The surface this nanobody covers belongs to a methyltransferase from Nitratidesulfovibrio sp. HK-II. It is built from beta strands and the helices and loops beside them, and it mixes charged, aromatic and aliphatic side chains.

The target sequence, which may be one domain of the protein, is: MGEDDDRFISIGDLCVRMLREAMPVSALGMVLDIGCGYGRLAHALLRDKGFTGRYYGLDILPQQIAWCQEHLGQDGRAHFRHLDLHNARYNPAGKYTVKDLDFSAMPRMDAVTFYSVFTHMYEADIRAYLQLAAPLLRPGGSLLCTAFLLNESSDEGERTGTTRYPMPHRLNAHARYFNAEDPLHAIGYAESAFLGLIGECGLRVDKVVPGSWCGRPVDGPFDPYQDMIIARRKD

The starting nanobody sequence is: DVQLVESGGGLVQPGGSLRLSCAASESSISDEDMAWYRQGPGEQRELVAVIFTDGDKDYADSVKGRFTISRDNAKNMVYLLMSNLRPEDTAVYYCNRFLAGPWGQGTQVTVSS

Modelled complex:
């Protein structure tokens, strides 16, 4: 109860801290949390006095959604939905793909979030999610995602043995991964290629905050651990 | 796969009530999150209400307190009870699975004095 609960709470608090880089919590009227897991962001938002908005959490793992519905779903501000989407690692029997989803009638979102989601995905799926998410944003809304961005600092961490996730295995020109037997355990993308992908999907990168995952020193106001990217619709 | 037919629309005076029905066939909706949407003249289609498989519900702010979504899984039906209707509620109303297309013909609701 203690250590696992403390980690869950602290990760949720970190997720809210990241969102504050995009906008104040009081401006989060509509939040879509893709890959919500056990609801760490929802739990932190529901405890924040400034949050008066509405939250939708989506995940492909039905047990995690059932837990969220039971423990967090009594608050009328938060709603959780299981998406039976195919994913080779997490849901190989899934019926649907991202292209089968139709979000066109949803209210526009102040924030669409992908916390520790793209670190488990191939480029084609990342592109599909970005293409789905970009038109959901209202003017002034933000997409927030985390990733393992490969750059000079991550290369240094591999050379010095200080990285938590060395990426010795090459998937292609722009992607590397940690575990030879399980590429979707942790995938990193060349920084310029990943930010370019975001740009190709109708978004403009607004902010990148490097994290400490690769052994880099913490220079900024906080450590997102994974690299944090905030993007907005192109206007 | 699942076939959805909306009914129950019509002309009603402001302050009146209507009950819309969504009859599902070909497949059960008991394991599906179901929703009502609407599209007013010259407007984009918008979510009105959703009912999740666990019974949780959510409503657009414009209808909260006035509309009630419900389901009867044994009859394979979804309902929208609309109360205290306003001219702004005039629209074609559609039933569908939450976050899914394609769309049927819908049912017209017109609120006029």
């Amino acid at each position: 109860m203690g250590e696992d609960d403390d980690r869950f709470i602290s990760i949720g608090d970190l997720c809210v801290r990241m969102l504050r880089e995009a906008m104040p919590v009081s401006a989060l009227g509509m939040v879509l949390d893709i890959g919500c897991g056990y609801g760490r962001l929802a739990h932190a938002l529901l405890r924040d006095k400034g949050f008066t908005g509405r939250y939708y959490g989506l995940d492909i793992l039905p047990q995690q959604i059932a837990w969220c519905q039971e423990h967090l779903g009594q608050d009328g501000r938060a709603h959780f939905r299981h998406l039976d989407l195919h994913n080779a690692r997490y849901n190989p029997a899934g019926k649907y793909t991202v292209k089968d989803l139709d979000f066109s009638a949803m209210p526009r979102m102040d924030a669409v979030t992908f916390y520790s989601v793209f670190t488990h995905m191939y480029e084609a799926d990342i592109r599909a999610y970005l293409q789905l998410a970009a038109p959901l944003l209202r003017p002034g809304g933000s997409l927030l995602c985390t990733a393992f961005l490969l750059n000079e600092s991550s290369d240094e961490g591999e050379r010095t043995g200080t990285t938590r996730y060395p990426m010795p295995h090459r998937l292609n020109a722009h992607a590397r991964y940690f575990n030879a037997e399980d590429p979707l355990h942790a995938i990193g993308y060349a920084e310029s290629a990943f930010l370019g992908l975001i740009g190709e999907c109708g978004l403009r990168v607004d902010k990148v905050v490097p994290g400490s995952w690769c052994g880099r020193p913490v220079d900024g106001p906080f450590d997102p651990y994974q690299d944090m990217i905030i993007a907005r619709r192109k206007d | 796969d699942v076939q959805l037919v909306e009914s129950g629309g019509g002309l009603v005076q402001p302050g009146g009530s209507l009950r819309l029905s969504c009859a599902a066939s070909e497949s059960s909706i008991s394991d599906e999150d179901m929703a009502w949407y609407r599209q007013g003249p010259g407007e984009q289609r918008e979510l009105v209400a959703v009912i999740f498989t666990d019974g949780d519900k959510d409503y657009a702010d414009s209808v909260k307190g006035r509309f009630t979504i419900s389901r009867d899984n044994a009859k394979n039906m979804v309902y929208l009870l609309m109360s205290n209707l306003r001219p702004e509620d005039t629209a074609v109303y559609y039933c569908n699975r939450f976050l899914a297309g394609p769309w049927g013909q819908g049912t017209q609701v017109t609120v006029s004095s």

Residues are numbered sequentially along each chain, not by an antibody scheme. All structures and binding outcomes here are computed predictions, with no affinity measurements behind them. Each mutant is made from, and compared with, the best design so far, called the template.

The first mutant changes Glu32 to Asp in CDR1 and Asp56 to Ser in CDR2, and it is expected to be a weaker binder. In the template, Glu32 has no steady partner, while Asp56 forms a hydrogen bond with target His79. Both side chains become shorter, but the mutant cannot be placed reliably on the target, so its contacts cannot tell us which change matters.

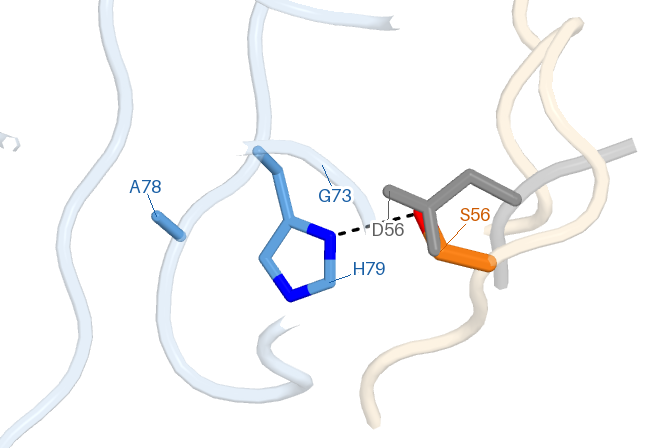
Asp56 to Ser near target Gly73, Ala78 and His79, with the old side chain in gray, the new one in orange and target residues in blue. In every panel, a dashed line is a polar contact in that particular model; some don't hold up in repeat predictions, and the text doesn't count them.

Changing Asp54 to Ile in CDR2 leaves predicted binding about the same. Both side chains rest against Gln69 on a target helix, so this contact does not seem to need a negative charge. The template keeps its aspartate.

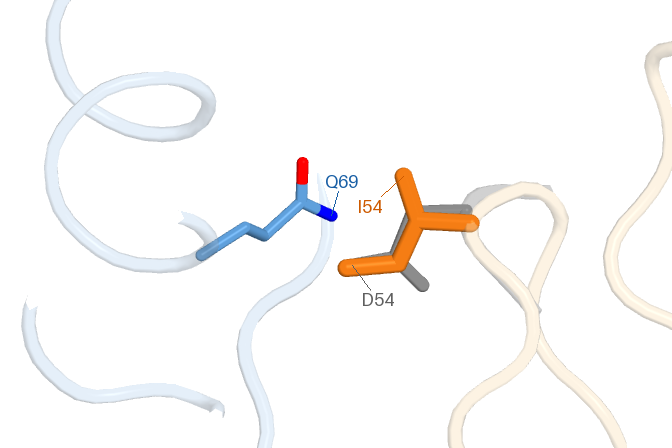
Asp54 to Ile beside target Gln69.

Pairing Asp54 to Glu with Leu99 to Ile in CDR3 gives a predicted loss. The template's Leu99 lies against target Phe103 and Met106, and its backbone hydrogen-bonds to that of target Asp102. Isoleucine branches closer to the backbone and might fit this arrangement less well. However, no dependable binding geometry emerges, and the longer acid at position 54 could also contribute.

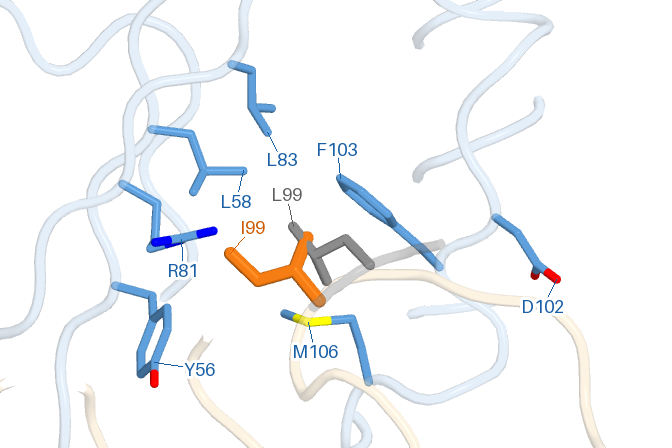
Leu99 to Ile among target Leu58, Asp102, Phe103 and Met106.

With Asp58 to Leu, Leu99 to Gly and Ala100 to Lys, the modelled interface deteriorates. Asp58 in CDR2 normally forms a salt bridge with target Arg54, hydrogen-bonds to target Tyr56 and touches target His79. Leucine cannot supply those polar bonds, glycine removes the hydrophobic side chain at 99, and lysine replaces an alanine that only grazes target Asp102. Any of these could be costly, and the mutant's placement is too uncertain to say more.

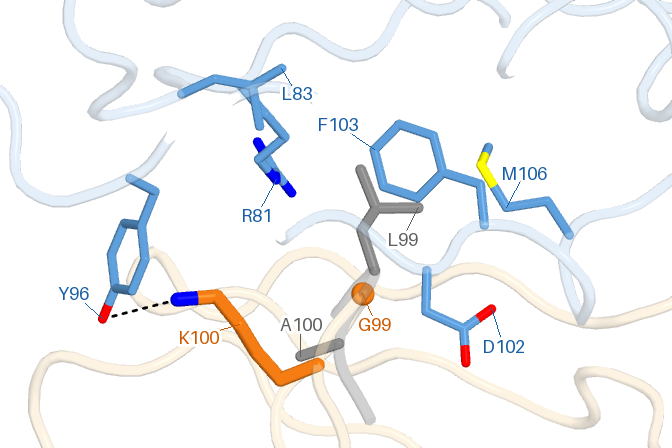
Leu99 to Gly and Ala100 to Lys, with target Tyr96, Asp102, Phe103 and Met106.

Combining Asp56 to Ser, Lys57 to Leu and Ala100 to Leu is predicted to boost binding. Ser56 gives up the hydrogen bond to target His79, and position 57 hardly reaches that histidine before or after. Leu100, unlike the small alanine, settles against target Tyr96, Asp100 and Leu101. Elsewhere, binder Gly101 gains a backbone hydrogen bond with target Asp100, while framework Arg45 and Trp103 meet target Ala105 and Asp102, respectively. A better seated CDR3 is a plausible explanation, although the substitutions are not tested separately. This mutant becomes the template.

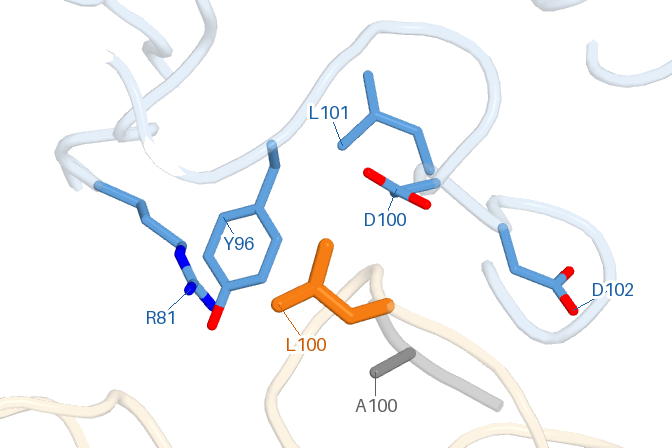
Ala100 to Leu beside target Tyr96, Asp100 and Leu101.

Asp54 to Leu together with Leu57 to Met, both in CDR2, brings a predicted gain. The contacts do not explain it: position 54 still leans on target Gln69, and position 57 still only brushes target His79. Leucine may be easier to shield from water than a charged aspartate, though isoleucine offered no benefit in the earlier template. Both substitutions are carried forward.

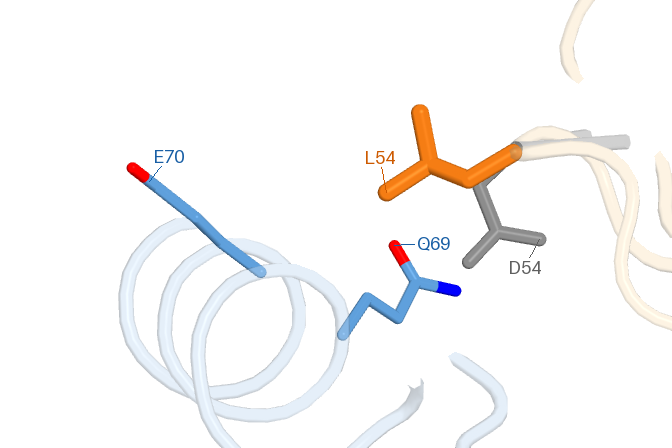
Asp54 to Leu near target Gln69 and Glu70.

After Leu100 to Val, the modelled interface is about as good as before. The shorter valine keeps touching target Tyr96 but no longer reaches target Asp100 or Leu101, and the backbone of binder Tyr59 loses its hydrogen bond to target Arg54. Hydrophobic contact with the Tyr96 ring may therefore be the main job of position 100. Leucine stays in the template.

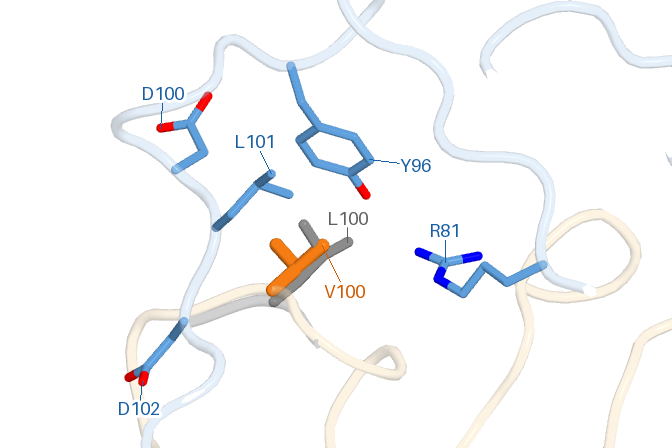
Leu100 to Val with target Tyr96, Asp100 and Leu101.

A mutant carrying Glu32 to Asp and Met57 to Leu is expected to bind much as the template does. In this template Glu32 forms a salt bridge with target Arg81, whereas the shorter aspartate finds no lasting contact. Leucine at 57, like methionine, merely skims target His79. Neither that salt bridge nor the methionine appears essential, and the template is unchanged.

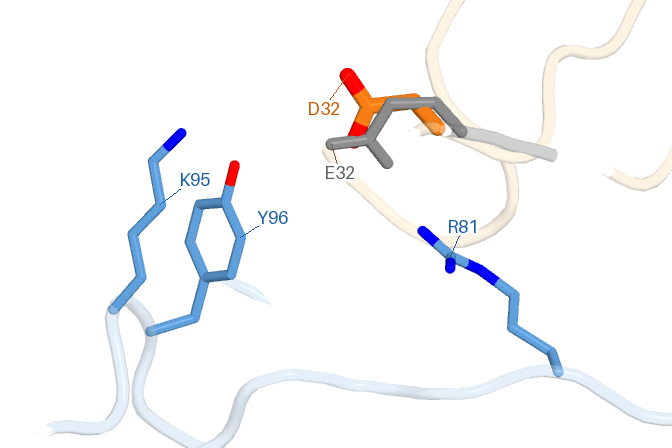
Glu32 to Asp near target Arg81, Lys95 and Tyr96.

When Glu32 to Asp is paired with Leu54 to Asp, the result is a predicted loss. Position 32 again lets go of target Arg81, while position 54 remains against target Gln69. Since the preceding mutant tolerates Asp32, the comparison suggests that leucine suits position 54 better than aspartate in this setting, though a joint effect is possible.

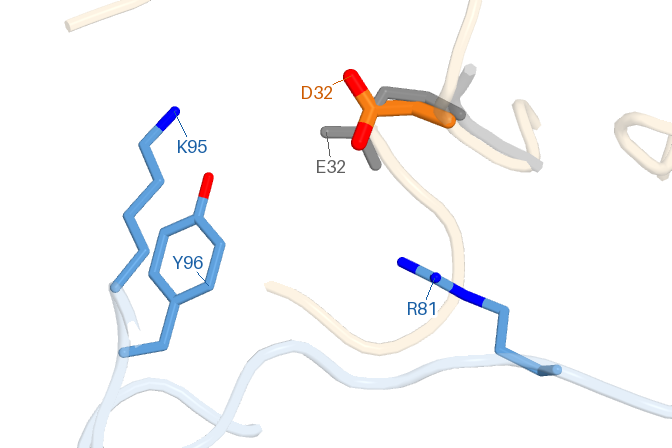
Glu32 to Asp in this mutant, with target Arg81, Lys95 and Tyr96.

In CDR3, Arg97 to Leu with Phe98 to Gln is predicted to diminish binding sharply. The template's Arg97 hydrogen-bonds to target Tyr96. Its Phe98 nestles among target Tyr56, Arg81 and Met106, with a backbone hydrogen bond to that arginine. A leucine side chain cannot donate a hydrogen bond, and glutamine lacks a broad nonpolar face, so both changes could hurt. The mutant has no trustworthy bound arrangement in which to check this.

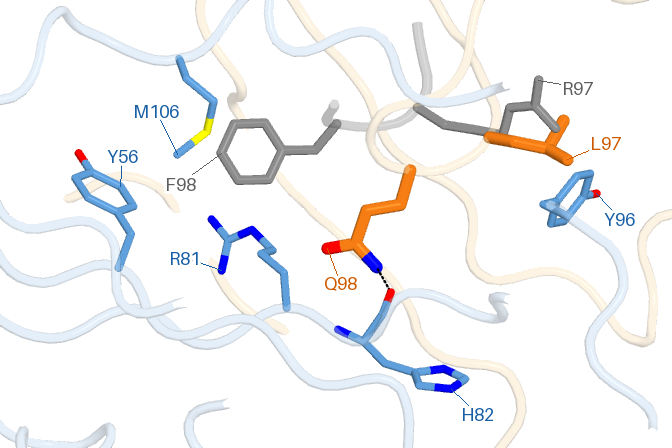
Arg97 to Leu and Phe98 to Gln among target Tyr56, Arg81, Tyr96 and Met106.

With the single substitution Leu99 to Met, the modelled interface improves. Methionine touches the same hydrophobic cluster as leucine, target Leu58, Phe103 and Met106, and keeps the backbone hydrogen bond with target Asp102. Binder Glu32 also comes to rest against target Tyr96. The partners of position 99 are unchanged, so the reason is uncertain, but a flexible, unbranched side chain may follow the shape of the cluster more closely. Met99 joins the template.

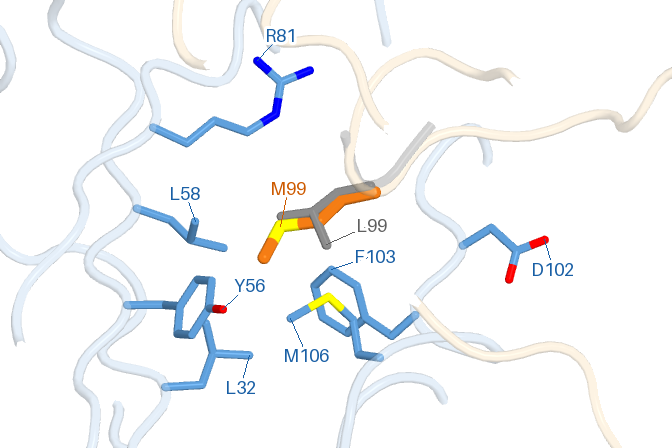
Leu99 to Met among target Leu58, Asp102, Phe103 and Met106.

Changing Leu100 to Asp produces a large predicted loss. The packing against target Tyr96 and Leu101 disappears, leaving only glancing contact with target Arg81, Asp100 and Asp102. Binder Met99 picks up contact with Arg81, including a backbone hydrogen bond, but binder Glu32 loses its salt bridges to target Arg81 and Lys95 and its hydrogen bond to Tyr96. Because valine is tolerated here, the likely problem is a negative charge at a hydrophobic spot bordered by the target's own aspartates.

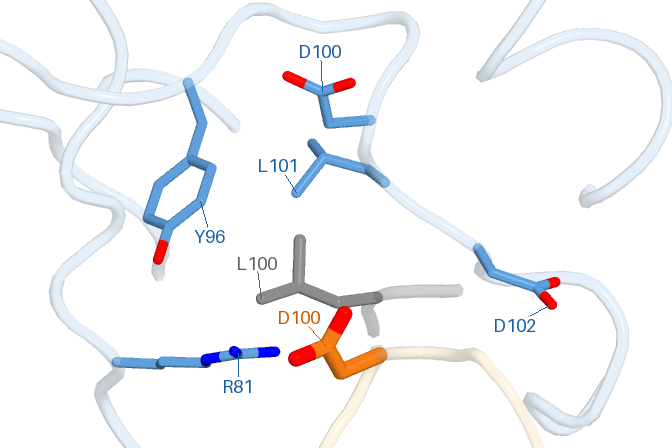
Leu100 to Asp beside target Arg81, Tyr96, Asp100 and Asp102.

The mutant with Phe52 to Leu, Arg97 to Gly and Phe98 to Tyr is expected to be a much weaker binder. Position 52 in CDR2 leaves target His79 and Phe80 for Arg81, and Gly97 has no side chain to hold target Tyr96. Tyr98 still touches Arg81 but loses the backbone hydrogen bond, along with the packing against target Tyr56 and Met106. Binder Glu32, Arg45 and Leu47 also lose contacts with target Arg81, Ala105 and Pro107, respectively. Such widespread changes suggest a shift of the whole nanobody, which cannot be assigned to one substitution.

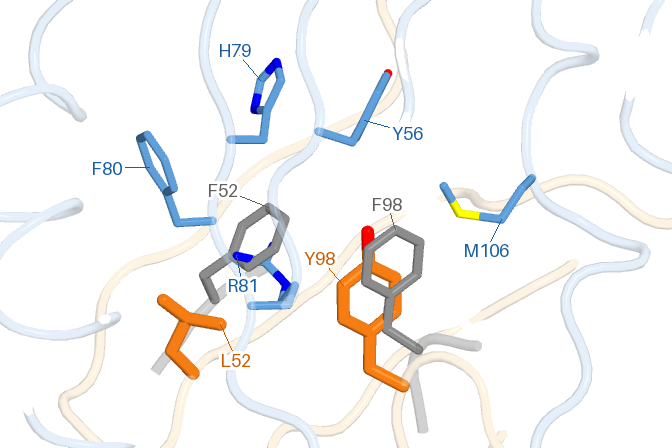
Phe52 to Leu and Phe98 to Tyr with target Tyr56, His79, Phe80, Arg81 and Met106.

Asp33 to Lys in CDR1 is predicted to diminish binding greatly. Asp33 sits against target Arg81 and forms a salt bridge with it, whereas the lysine mutant cannot be positioned with confidence. Reversing the charge probably turns an attraction into a repulsion, at an arginine that binder Glu32 and Phe98 also engage.

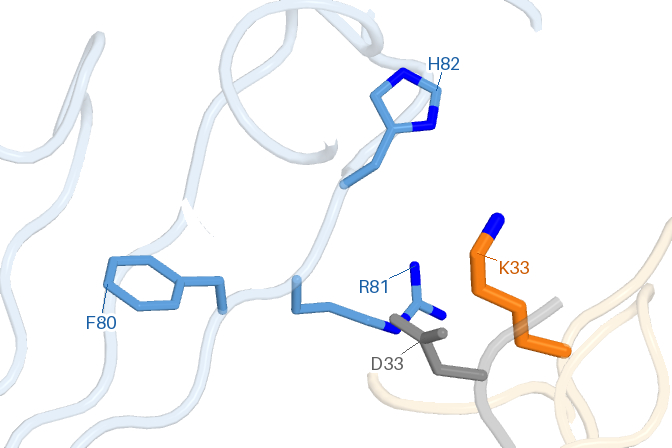
Asp33 to Lys near target Phe80, Arg81 and His82.

With Asp33 to Gln and Tyr59 to Met, the modelled interface deteriorates markedly. Gln33 still touches target Arg81, but a neutral hydrogen bond replaces the salt bridge. In CDR2, Met59 makes a backbone hydrogen bond to target Arg54, which the tyrosine scarcely contacts, and binder Glu32 stops packing against target Tyr96. Taken with the lysine mutant, this suggests that position 33 needs its negative charge, although the change at 59 may share the blame.

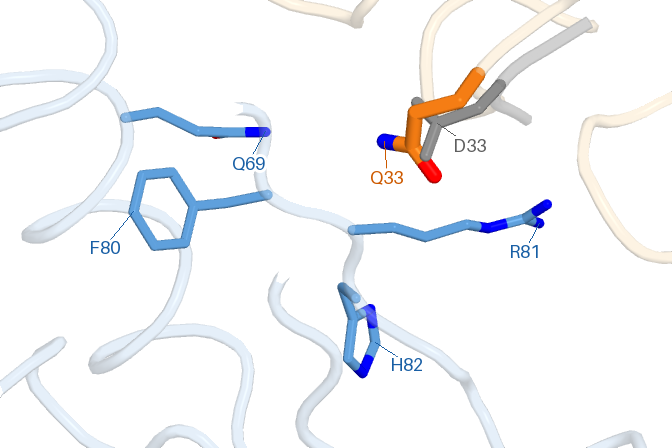
Asp33 to Gln with target Gln69, Phe80, Arg81 and His82.

Introducing Leu54 to Phe and Ser56 to Tyr makes no appreciable difference to predicted binding. Phe54 lies on target Gln69 as leucine does. The new tyrosine reaches target Gly73 and Gln74, where serine only brushes target Gln69 and His79. This side of CDR2 seems to have room for large rings without rewarding the added contact, so the template stands.

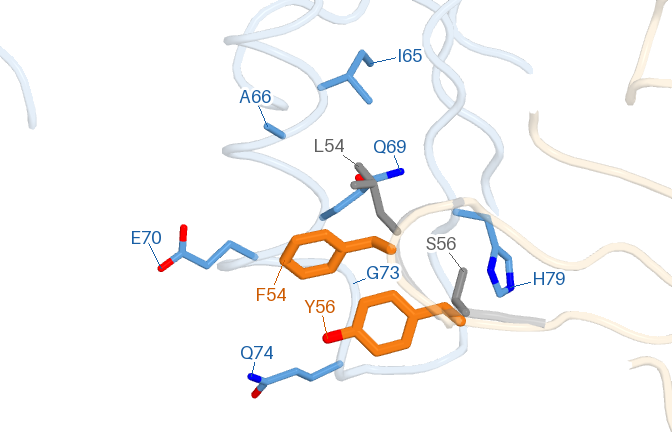
Leu54 to Phe and Ser56 to Tyr near target Gln69, Gly73, Gln74 and His79.

Ser56 to Val, Arg97 to Pro and Leu100 to Ala together give a large predicted loss. Val56, like serine, makes only faint contact. Pro97 loses the hydrogen bond and packing with target Tyr96 and just grazes target Arg81, while Ala100 also falls short of Tyr96. Binder Glu32 no longer packs on that ring, and binder Gly101 loses its backbone bond to target Asp100. A new hydrogen bond from binder Asp58 to target His79 evidently does not compensate. The loosened hold around Tyr96 is a likely cause, and proline may also distort CDR3.

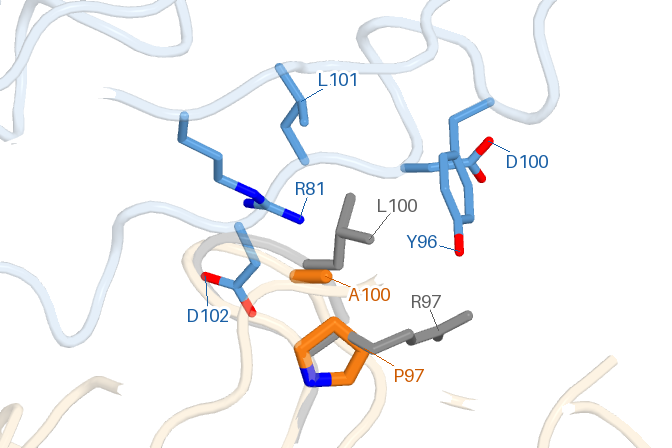
Arg97 to Pro and Leu100 to Ala with target Arg81, Tyr96, Asp100 and Asp102.

The best design overall is the template that acquired Met99. It differs from the start by Asp54 to Leu, Asp56 to Ser, Lys57 to Met, Leu99 to Met and Ala100 to Leu. It is expected to be a much stronger binder than the starting nanobody, though confidence in its modelled interface is only moderate.

Its sequence is: DVQLVESGGGLVQPGGSLRLSCAASESSISDEDMAWYRQGPGEQRELVAVIFTLGSMDYADSVKGRFTISRDNAKNMVYLLMSNLRPEDTAVYYCNRFMLGPWGQGTQVTVSS

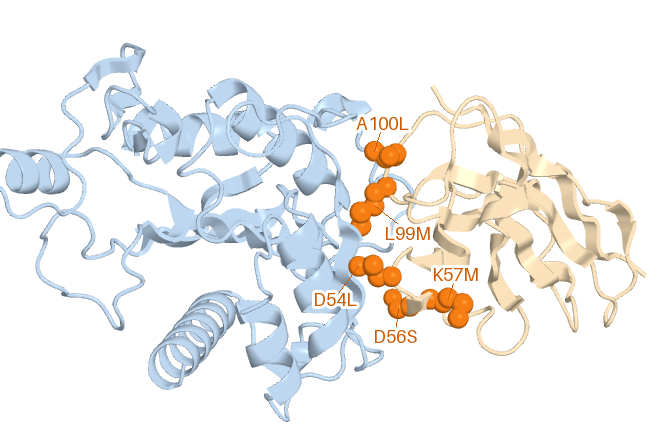
The whole final complex, with the target in pale blue, the binder in pale orange and the side chains that differ from the start as orange spheres.

Against this target, the predictions favor a CDR3 that combines hydrophobic packing with backbone hydrogen bonds to target Arg81, Asp100 and Asp102. That means methionine at 99 for the cluster of target Leu58, Phe103 and Met106, and leucine or valine at 100 for target Tyr96. They also favor keeping Arg97 to bond with Tyr96 and Phe98 to lie among target Tyr56, Arg81 and Met106, although both are changed only in combinations.

Around this core, the favored designs meet the target's arginines with acids: Asp33 for Arg81 above all and, on less direct evidence, Asp58 and Asp61 for Arg54. They retain the aromatic Phe52 against target His79 and Phe80, as well as the framework contacts with target Ala105 and Pro107. Binder positions 54, 56 and 57 are more permissive, with some preference for leucine or phenylalanine at 54. The predictions argue against removing or reversing the charge at 33, placing an acid at 100, and stripping away the CDR3 side chains that surround target Tyr96 and Arg81.